A helical minibinder against a bdelloid UBP-type domain

The starting design was a 90-residue minibinder of three helices, set against a UBP-type domain-containing protein from Bdelloidea. All structures and binding outcomes described here were predicted from modeled complexes, and none was measured.

Target sequence: MQSNNNNAPTTTSSHSATGTNGNDEDVNLIGPFAVVPKQDCPHVENRSYTLPTSAQKIDGHQPPCEICHEITENWVCLNSSCSIIGCSRYQQRHMLQHYETSGHNICLSLSDHSFYCFKCDSYIDHQNFQQVKTQLMSE

Starting binder sequence: SIGQVEQMLLVMKRVMETYLDFLKKVGEKMTEEEEKFYNAFKKLYDDMADLYNAGKYEEAIKFYKENEIKMLALRRTLRNMADPLYRKLQ

The predicted pose of the binder on its target:
């Protein structure tokens, strides 16, 4: 919800009053490691994206990777008619492998709701993701 | 929900573990700034985990709700810190 992916709920939320009053200057959400998502990814399709049903949380937990059953840091493919759940490249790289075999460029993180394009090798944002962001807020 | 707390604890633990593992495999240490972000993330994890492990589930849920935005932002930050290390290991 924060970082580079989002504007959508990221300022989010009115629940930030706690902790922020502590003036957490040492915890600067924008620092040398901040990433601003690419706004002009040419691979975003001209359609409103929707959250695949395979991505729905189960009792607050993200669905497991379909290949290795990893239970943390999974992604869902957003290519039309696809909805595979694969783990991050920091785990067993099954979503990256999916991109390499299928050519499906764009996925959504089930851990922080960021959007990523493998072909641009970049986090991305686009107005066509708005419905996905809305659906994620209702989970 | 307590499920959301459990999931976030699992994710946060994995993020820290893989980052430390990448540092070890590359043979590097955190800079002062990286250590600041890592320690901030670890403190959030430890505080929420302490509540959860003590069975104080309502308190853990409240802690999660109050800090969720910061947890997600720091998770992203730690992954941005880890990515150059990951690429060196490729």

The binder lay across a surface made mostly of loops. Helix 1 met target H61, Q62 and T72, and its R14 formed a salt bridge with target E70. Helix 2 packed against target F33. Helix 3 made the most extensive contact, passing target F33, E73, D112 and Y123 and reaching R89, Y90 and D121. Each variant was made from the best design up to that point, called the reference, and compared with it. Mutations always refer to binder positions.

1. For R76P, in helix 3, the prediction was tighter binding. The arginine had formed a salt bridge with target D112, hydrogen-bonded to S114 and Y123, and packed on Y123. Proline gave up the polar bonds and packed against target V35, D112 and Y123, while in helix 1, V11 reached target S111 and V15 reached target E73. Proline usually strains a helix, but a compact nonpolar ring may have fitted this site better than a long charged chain. R76P was carried forward in the new reference.

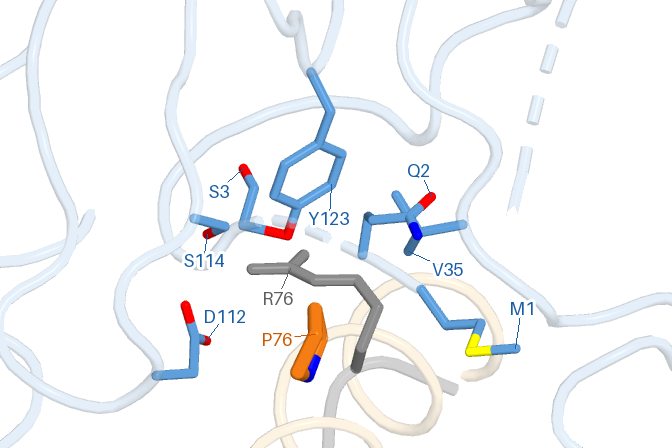
R76P with target V35, D112, S114 and Y123; in the close-ups the old side chain is gray, the new one orange and the target's residues blue. In every panel, a dashed line is a polar contact in that particular model; a bond that most other predictions lack is treated as absent in the text.

2. With E66D, the binder was predicted to hold the target about as firmly as the reference did. Neither glutamate nor aspartate at this helix 3 position made a steady contact with the target, so shortening the side chain while keeping its charge presumably had little to disturb. The reference stood.

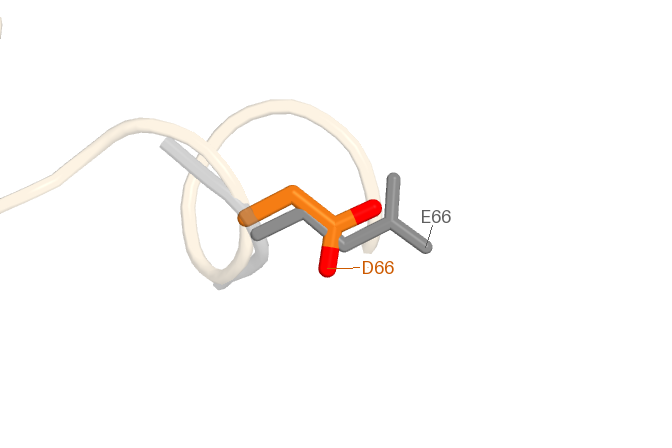
E66D, with no target residue close enough to be drawn.

3. In the model, L72V and A73S together left the binder no better or worse at binding. In helix 3, valine packed on target D112 as leucine had, and serine only grazed target L29, like the alanine before it. Binder F37 regained a contact with target F33. These modest substitutions largely preserved the interface, and neither was kept.

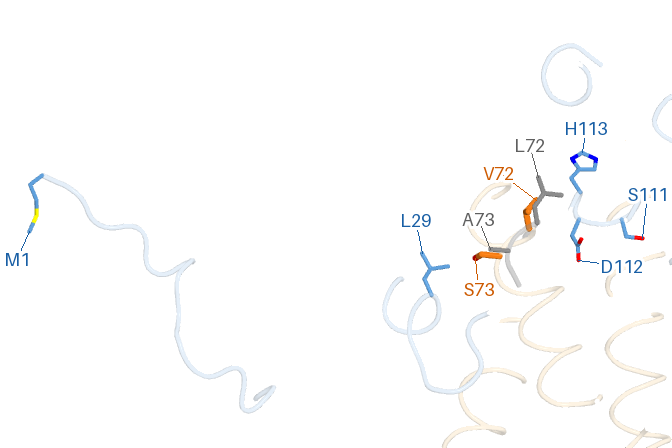
L72V and A73S with target L29, S111, D112 and H113.

4. The R14H form was predicted to grip the target less tightly. From helix 1, arginine had made a salt bridge with target E70 and had both hydrogen-bonded to and packed on Q91. Histidine packed on target E73 and Q91 but made neither polar bond, and binder V15 lost its contact with target E73. Shorter and mostly uncharged, histidine was probably a poor partner for E70. R14 was retained.

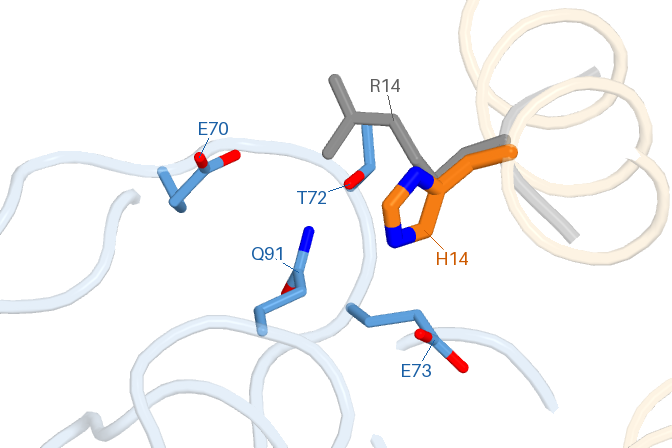
R14H with target E70, T72, E73 and Q91.

5. The variant carrying K70E and A73P had a computed grip no tighter or looser than before. Both sites lay in helix 3 at the margin of the interface. Lysine had only brushed target V27, and glutamate found no steady partner. Proline exchanged alanine's faint contact with target L29 for packing on target P9, while binder P76 came away from target V35. These small exchanges apparently mattered little or canceled out, and the reference was unchanged.

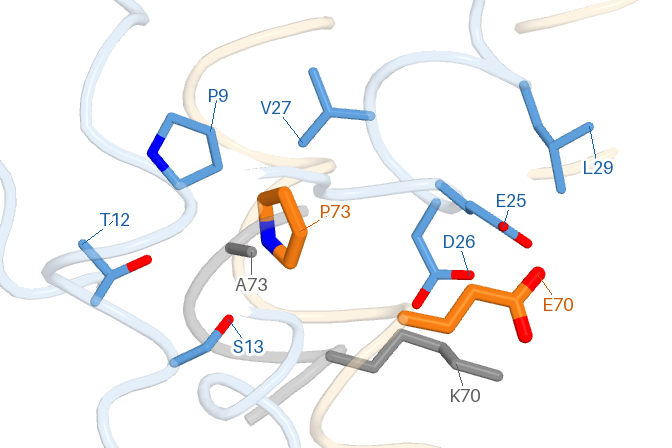
K70E and A73P with target P9, D26, V27 and L29.

6. Combining E6H in helix 1 with D83L in helix 3 greatly weakened predicted binding. Binder E6 had hydrogen-bonded to target H61, and binder D83 to target Y90. The variant could not be placed on the target with confidence, so its new contacts were unknown. Leucine cannot hydrogen-bond through its side chain, and histidine may have been a poor match for another histidine, but the loss could not be assigned to either mutation. Both were discarded.

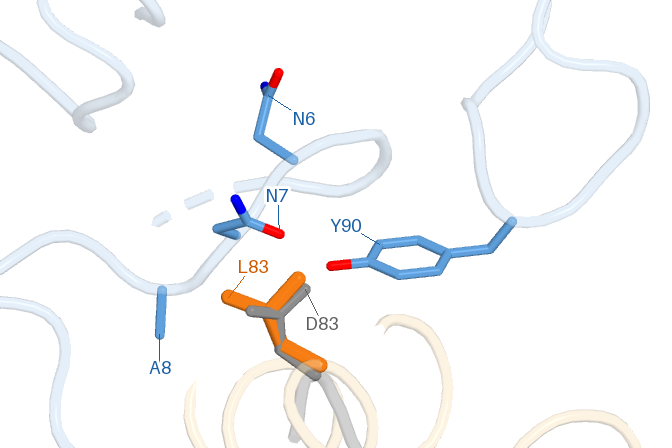
D83L, with the variant laid onto the earlier design's pose, near target N6, N7, A8 and Y90.

7. For Q7F, in helix 1, the model indicated looser binding. Glutamine had packed on target H61 and Q62 and hydrogen-bonded to the Q62 backbone. Phenylalanine kept the packing without the bond, and the binder shifted. Its R75 lost salt bridges to target E73 and D112 and bonded to the S111 backbone instead, while its R14 traded packing on target Q91 for T72. The exposed loop backbone seemed to suit an amide better than a bulky ring, and Q7 stayed.

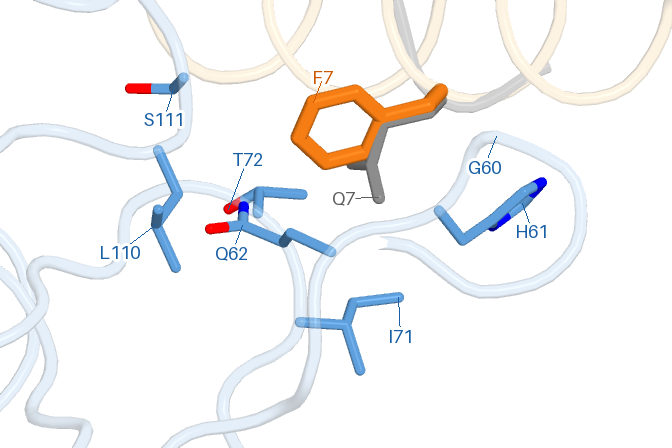
Q7F with target H61, Q62, I71 and T72.

8. With R79E, the binder was predicted to hold the target far less firmly. This helix 3 arginine had formed a salt bridge with target E73 and packed on Y90; with glutamate, no reliable binding arrangement emerged. The charge reversal would have replaced attraction to E73 with repulsion and left less side chain to lie against the tyrosine, a plausible cause of so large a loss. The mutation was rejected.

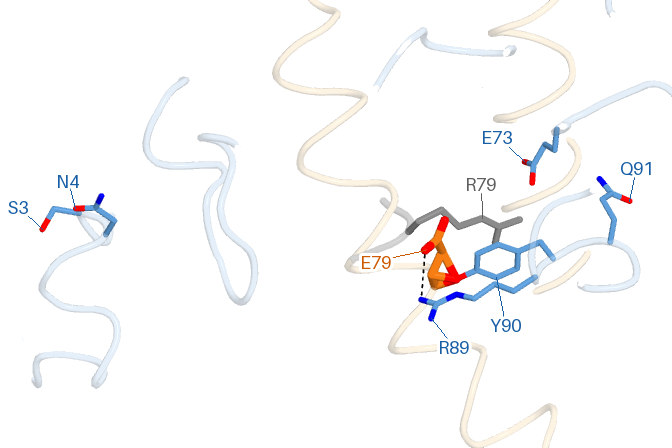
R79E with target E73, R89, Y90 and Q91.

9. In the model, R75H and D83E, both in helix 3, left the binder better at binding. Histidine kept the packing on target D112 but lacked arginine's salt bridges to E73 and D112. At position 83, aspartate had hydrogen-bonded to target Y90; the longer glutamate kept that bond, added a backbone hydrogen bond with Y90 and formed a salt bridge with target R89. The binder shifted, bringing its T18 onto target Y90 and its F37 onto target N28 and P32. A closer fit around R89 and Y90 may have outweighed the lost salt bridges, although neither mutation was tested alone. Both entered the new reference.

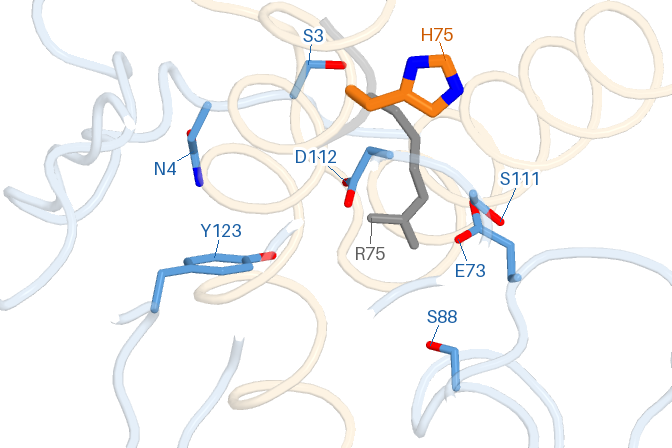
R75H with target E73, S88, S111, D112 and Y123.

10. The I69M form was expected to grip the target about as tightly as the reference. Neither hydrophobic side chain at this helix 3 position touched the target consistently. Elsewhere, binder F37 lost contact with target P32 and binder R79 drew near the like-charged target R89, without evident cost. I69M was not adopted.

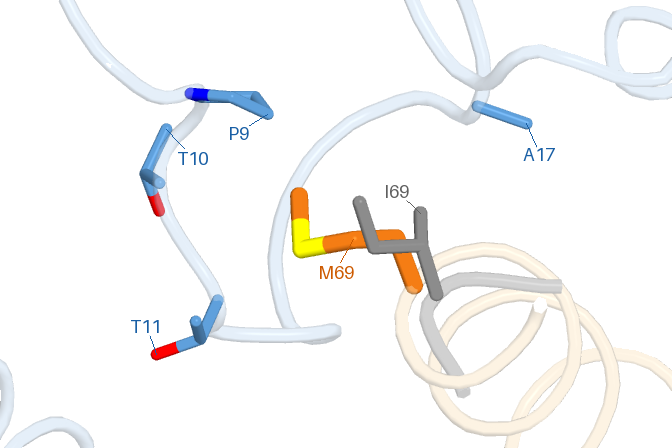
I69M with target P9, T10, T11 and A17.

11. The variant with F37M and L72F had a predicted grip much the same as before. In helix 2, F37 had packed on target V27, N28, G31, P32 and F33, whereas methionine barely reached V27. In helix 3, phenylalanine at 72 extended leucine's contact with target D112 to S111 and H113. Either the gain offset the loss or neither mattered much; this pair alone could not distinguish the two. The reference was kept.

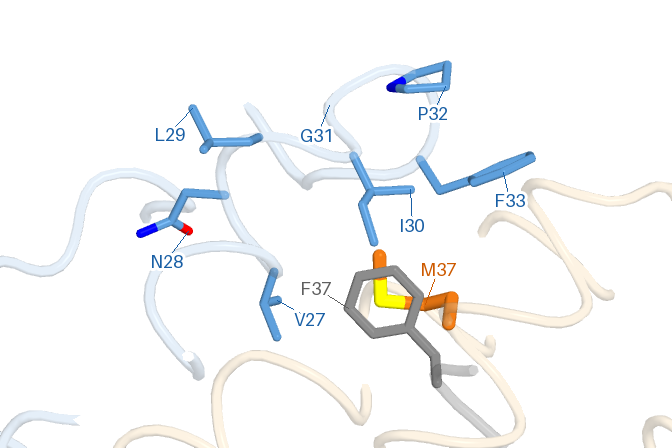
F37M with target V27, N28, G31, P32 and F33.

12. V15D, in helix 1, weakened computed binding relative to the reference. Valine had made only slight contact with target E73, and aspartate placed a negative charge close to that glutamate. Binder F37 also lost its packing on target N28 and P32, and binder L72 its packing on target D112. Repulsion between the carboxylates was the likeliest cause, suggesting that even a marginal position must respect the target's local charge. The mutation was dropped.

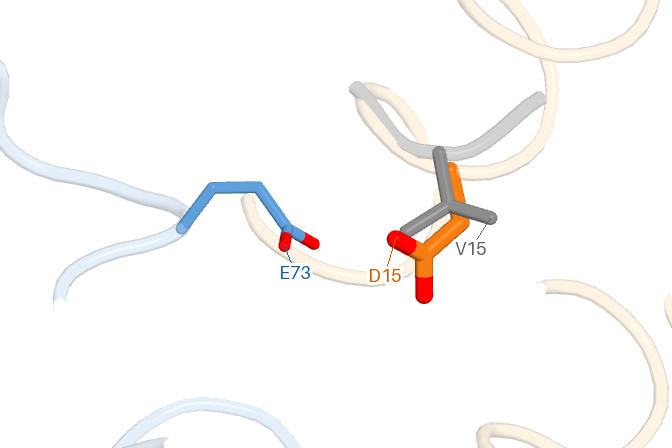
V15D with target E73.

13. For E34D together with L74D, the prediction was much looser binding. In helix 2, E34 had packed on target F33, and in helix 3, L74 had packed on target N28. No trustworthy complex was obtained for the variant. Aspartate offers little nonpolar surface for either contact, and a charge in place of leucine might also have unsettled the binder's own helices. The two effects could not be separated, and neither mutation was kept.

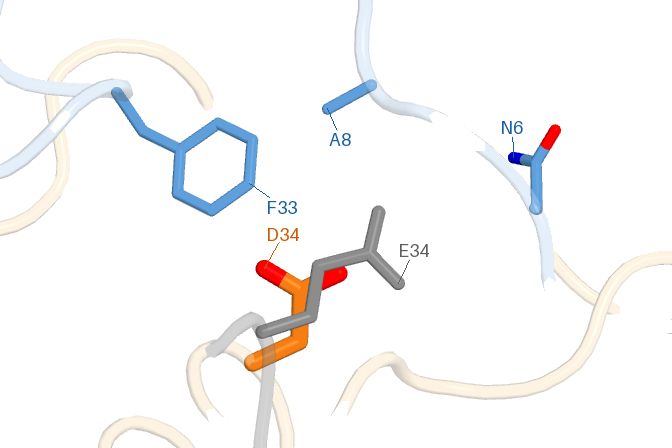
E34D, with the variant laid onto the earlier design's pose, near target N6, A8 and F33.

14. With E34K alone, the binder was predicted to hold the target far less firmly. The glutamate had packed on target F33, and the lysine variant had no dependable placement. Position 34 was therefore sensitive by itself, but the contacts did not explain why, since lysine could also pack on a ring. Glutamate's length and charge may both have mattered, which would also fit the preceding variant. E34 remained.

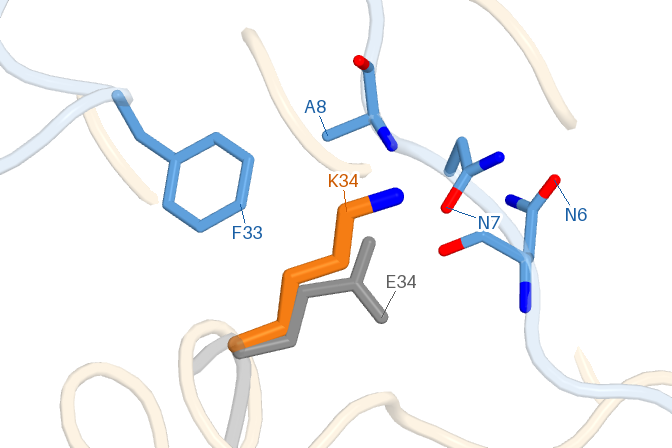
E34K, with the variant laid onto the earlier design's pose, near target N6, N7, A8 and F33.

15. In the model, F37M alone left the binder neither better nor worse at binding. Of phenylalanine's broad contact with target V27, N28 and G31 to F33, methionine kept only F33. Binder E33 and L74 lost packing on target P32 and N28, respectively, and binder R14 gained packing on target E73. The aromatic ring thus seemed dispensable, which also suggested that L72F had contributed little in variant 11. The reference stood.

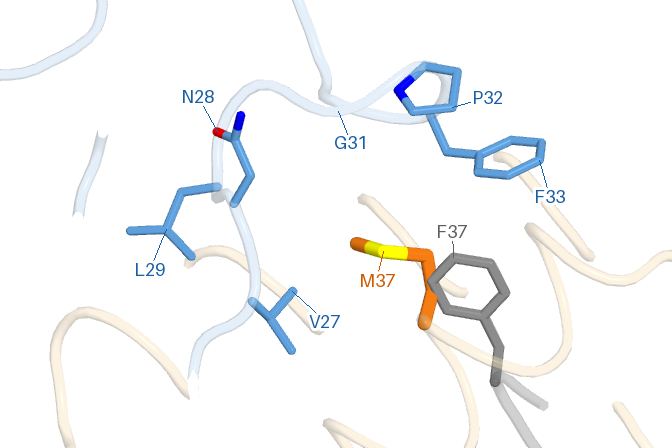
F37M with target V27, N28, G31, P32 and F33.

16. The V15G form was predicted to grip the target more tightly. Glycine, like valine, scarcely touched target E73. The neighboring binder R14 gained packing on E73, while binder F37 and L74 lost contact with target N28. Removing the side chain may have made room near E73 without the charge that aspartate brought. The contacts did not fully explain the gain, however, because R14 packed the same way in variant 15 without benefit. V15G was carried forward.

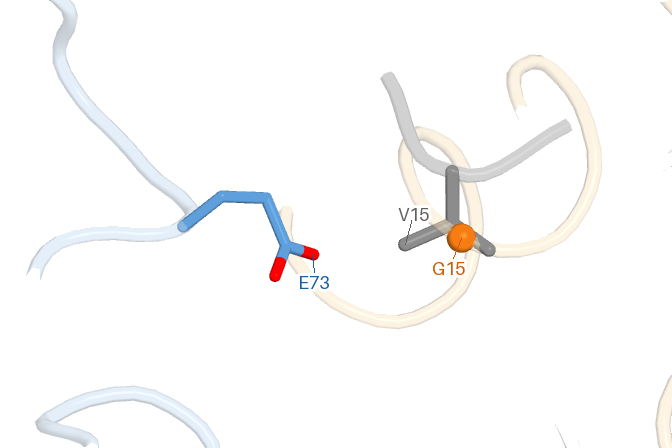
V15G with target E73.

The best design overall was this last variant, carrying V15G, R75H, R76P and D83E. Its predicted binding was far better than that of the starting design, and its interface was modeled with confidence.

Final binder sequence: SIGQVEQMLLVMKRGMETYLDFLKKVGEKMTEEEEKFYNAFKKLYDDMADLYNAGKYEEAIKFYKENEIKMLALHPTLRNMAEPLYRKLQ

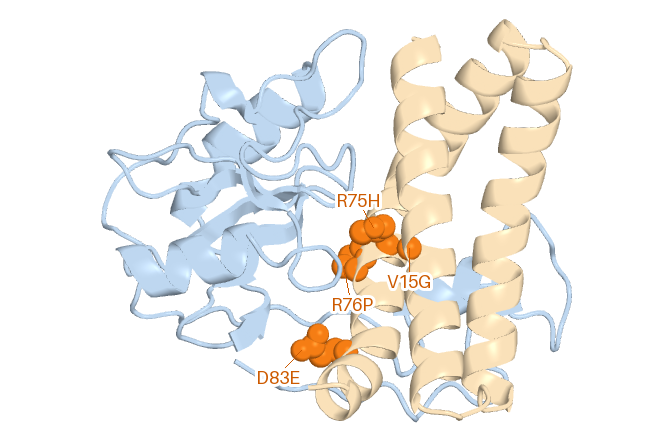
The whole final complex, with the target in pale blue, the binder in pale orange and the side chains that differ from the start as orange spheres.

The predictions favored a binder anchored by polar side chains from helices 1 and 3. In helix 1, they favored a hydrogen-bonding glutamine at 7 against target H61 and Q62, a long positive side chain at 14 for target E70 and Q91, and glycine at 15 beside target E73. In helix 3, they favored compact proline at 76 against target V35, D112 and Y123, and arginine at 79, which in the final model packed on target Y90 and hydrogen-bonded to S88 and Y123. Histidine at 75, finally hydrogen-bonded to target E73 and D112, and glutamate at 83, facing target R89 and Y90, were supported as a pair. In helix 2, glutamate at 34 was favored against target F33.

Binder positions 37, 66, 69, 70, 72 and 73 tolerated the substitutions tried, with no predicted gain. The models argued against an acid at 15 or 79 near target E73, an aromatic ring at 7, histidine at 14 and lysine at 34. They also disfavored the pairs E6H with D83L and E34D with L74D, so the hydrogen bonds from 6 and 83 and the leucine at 74 were safest preserved.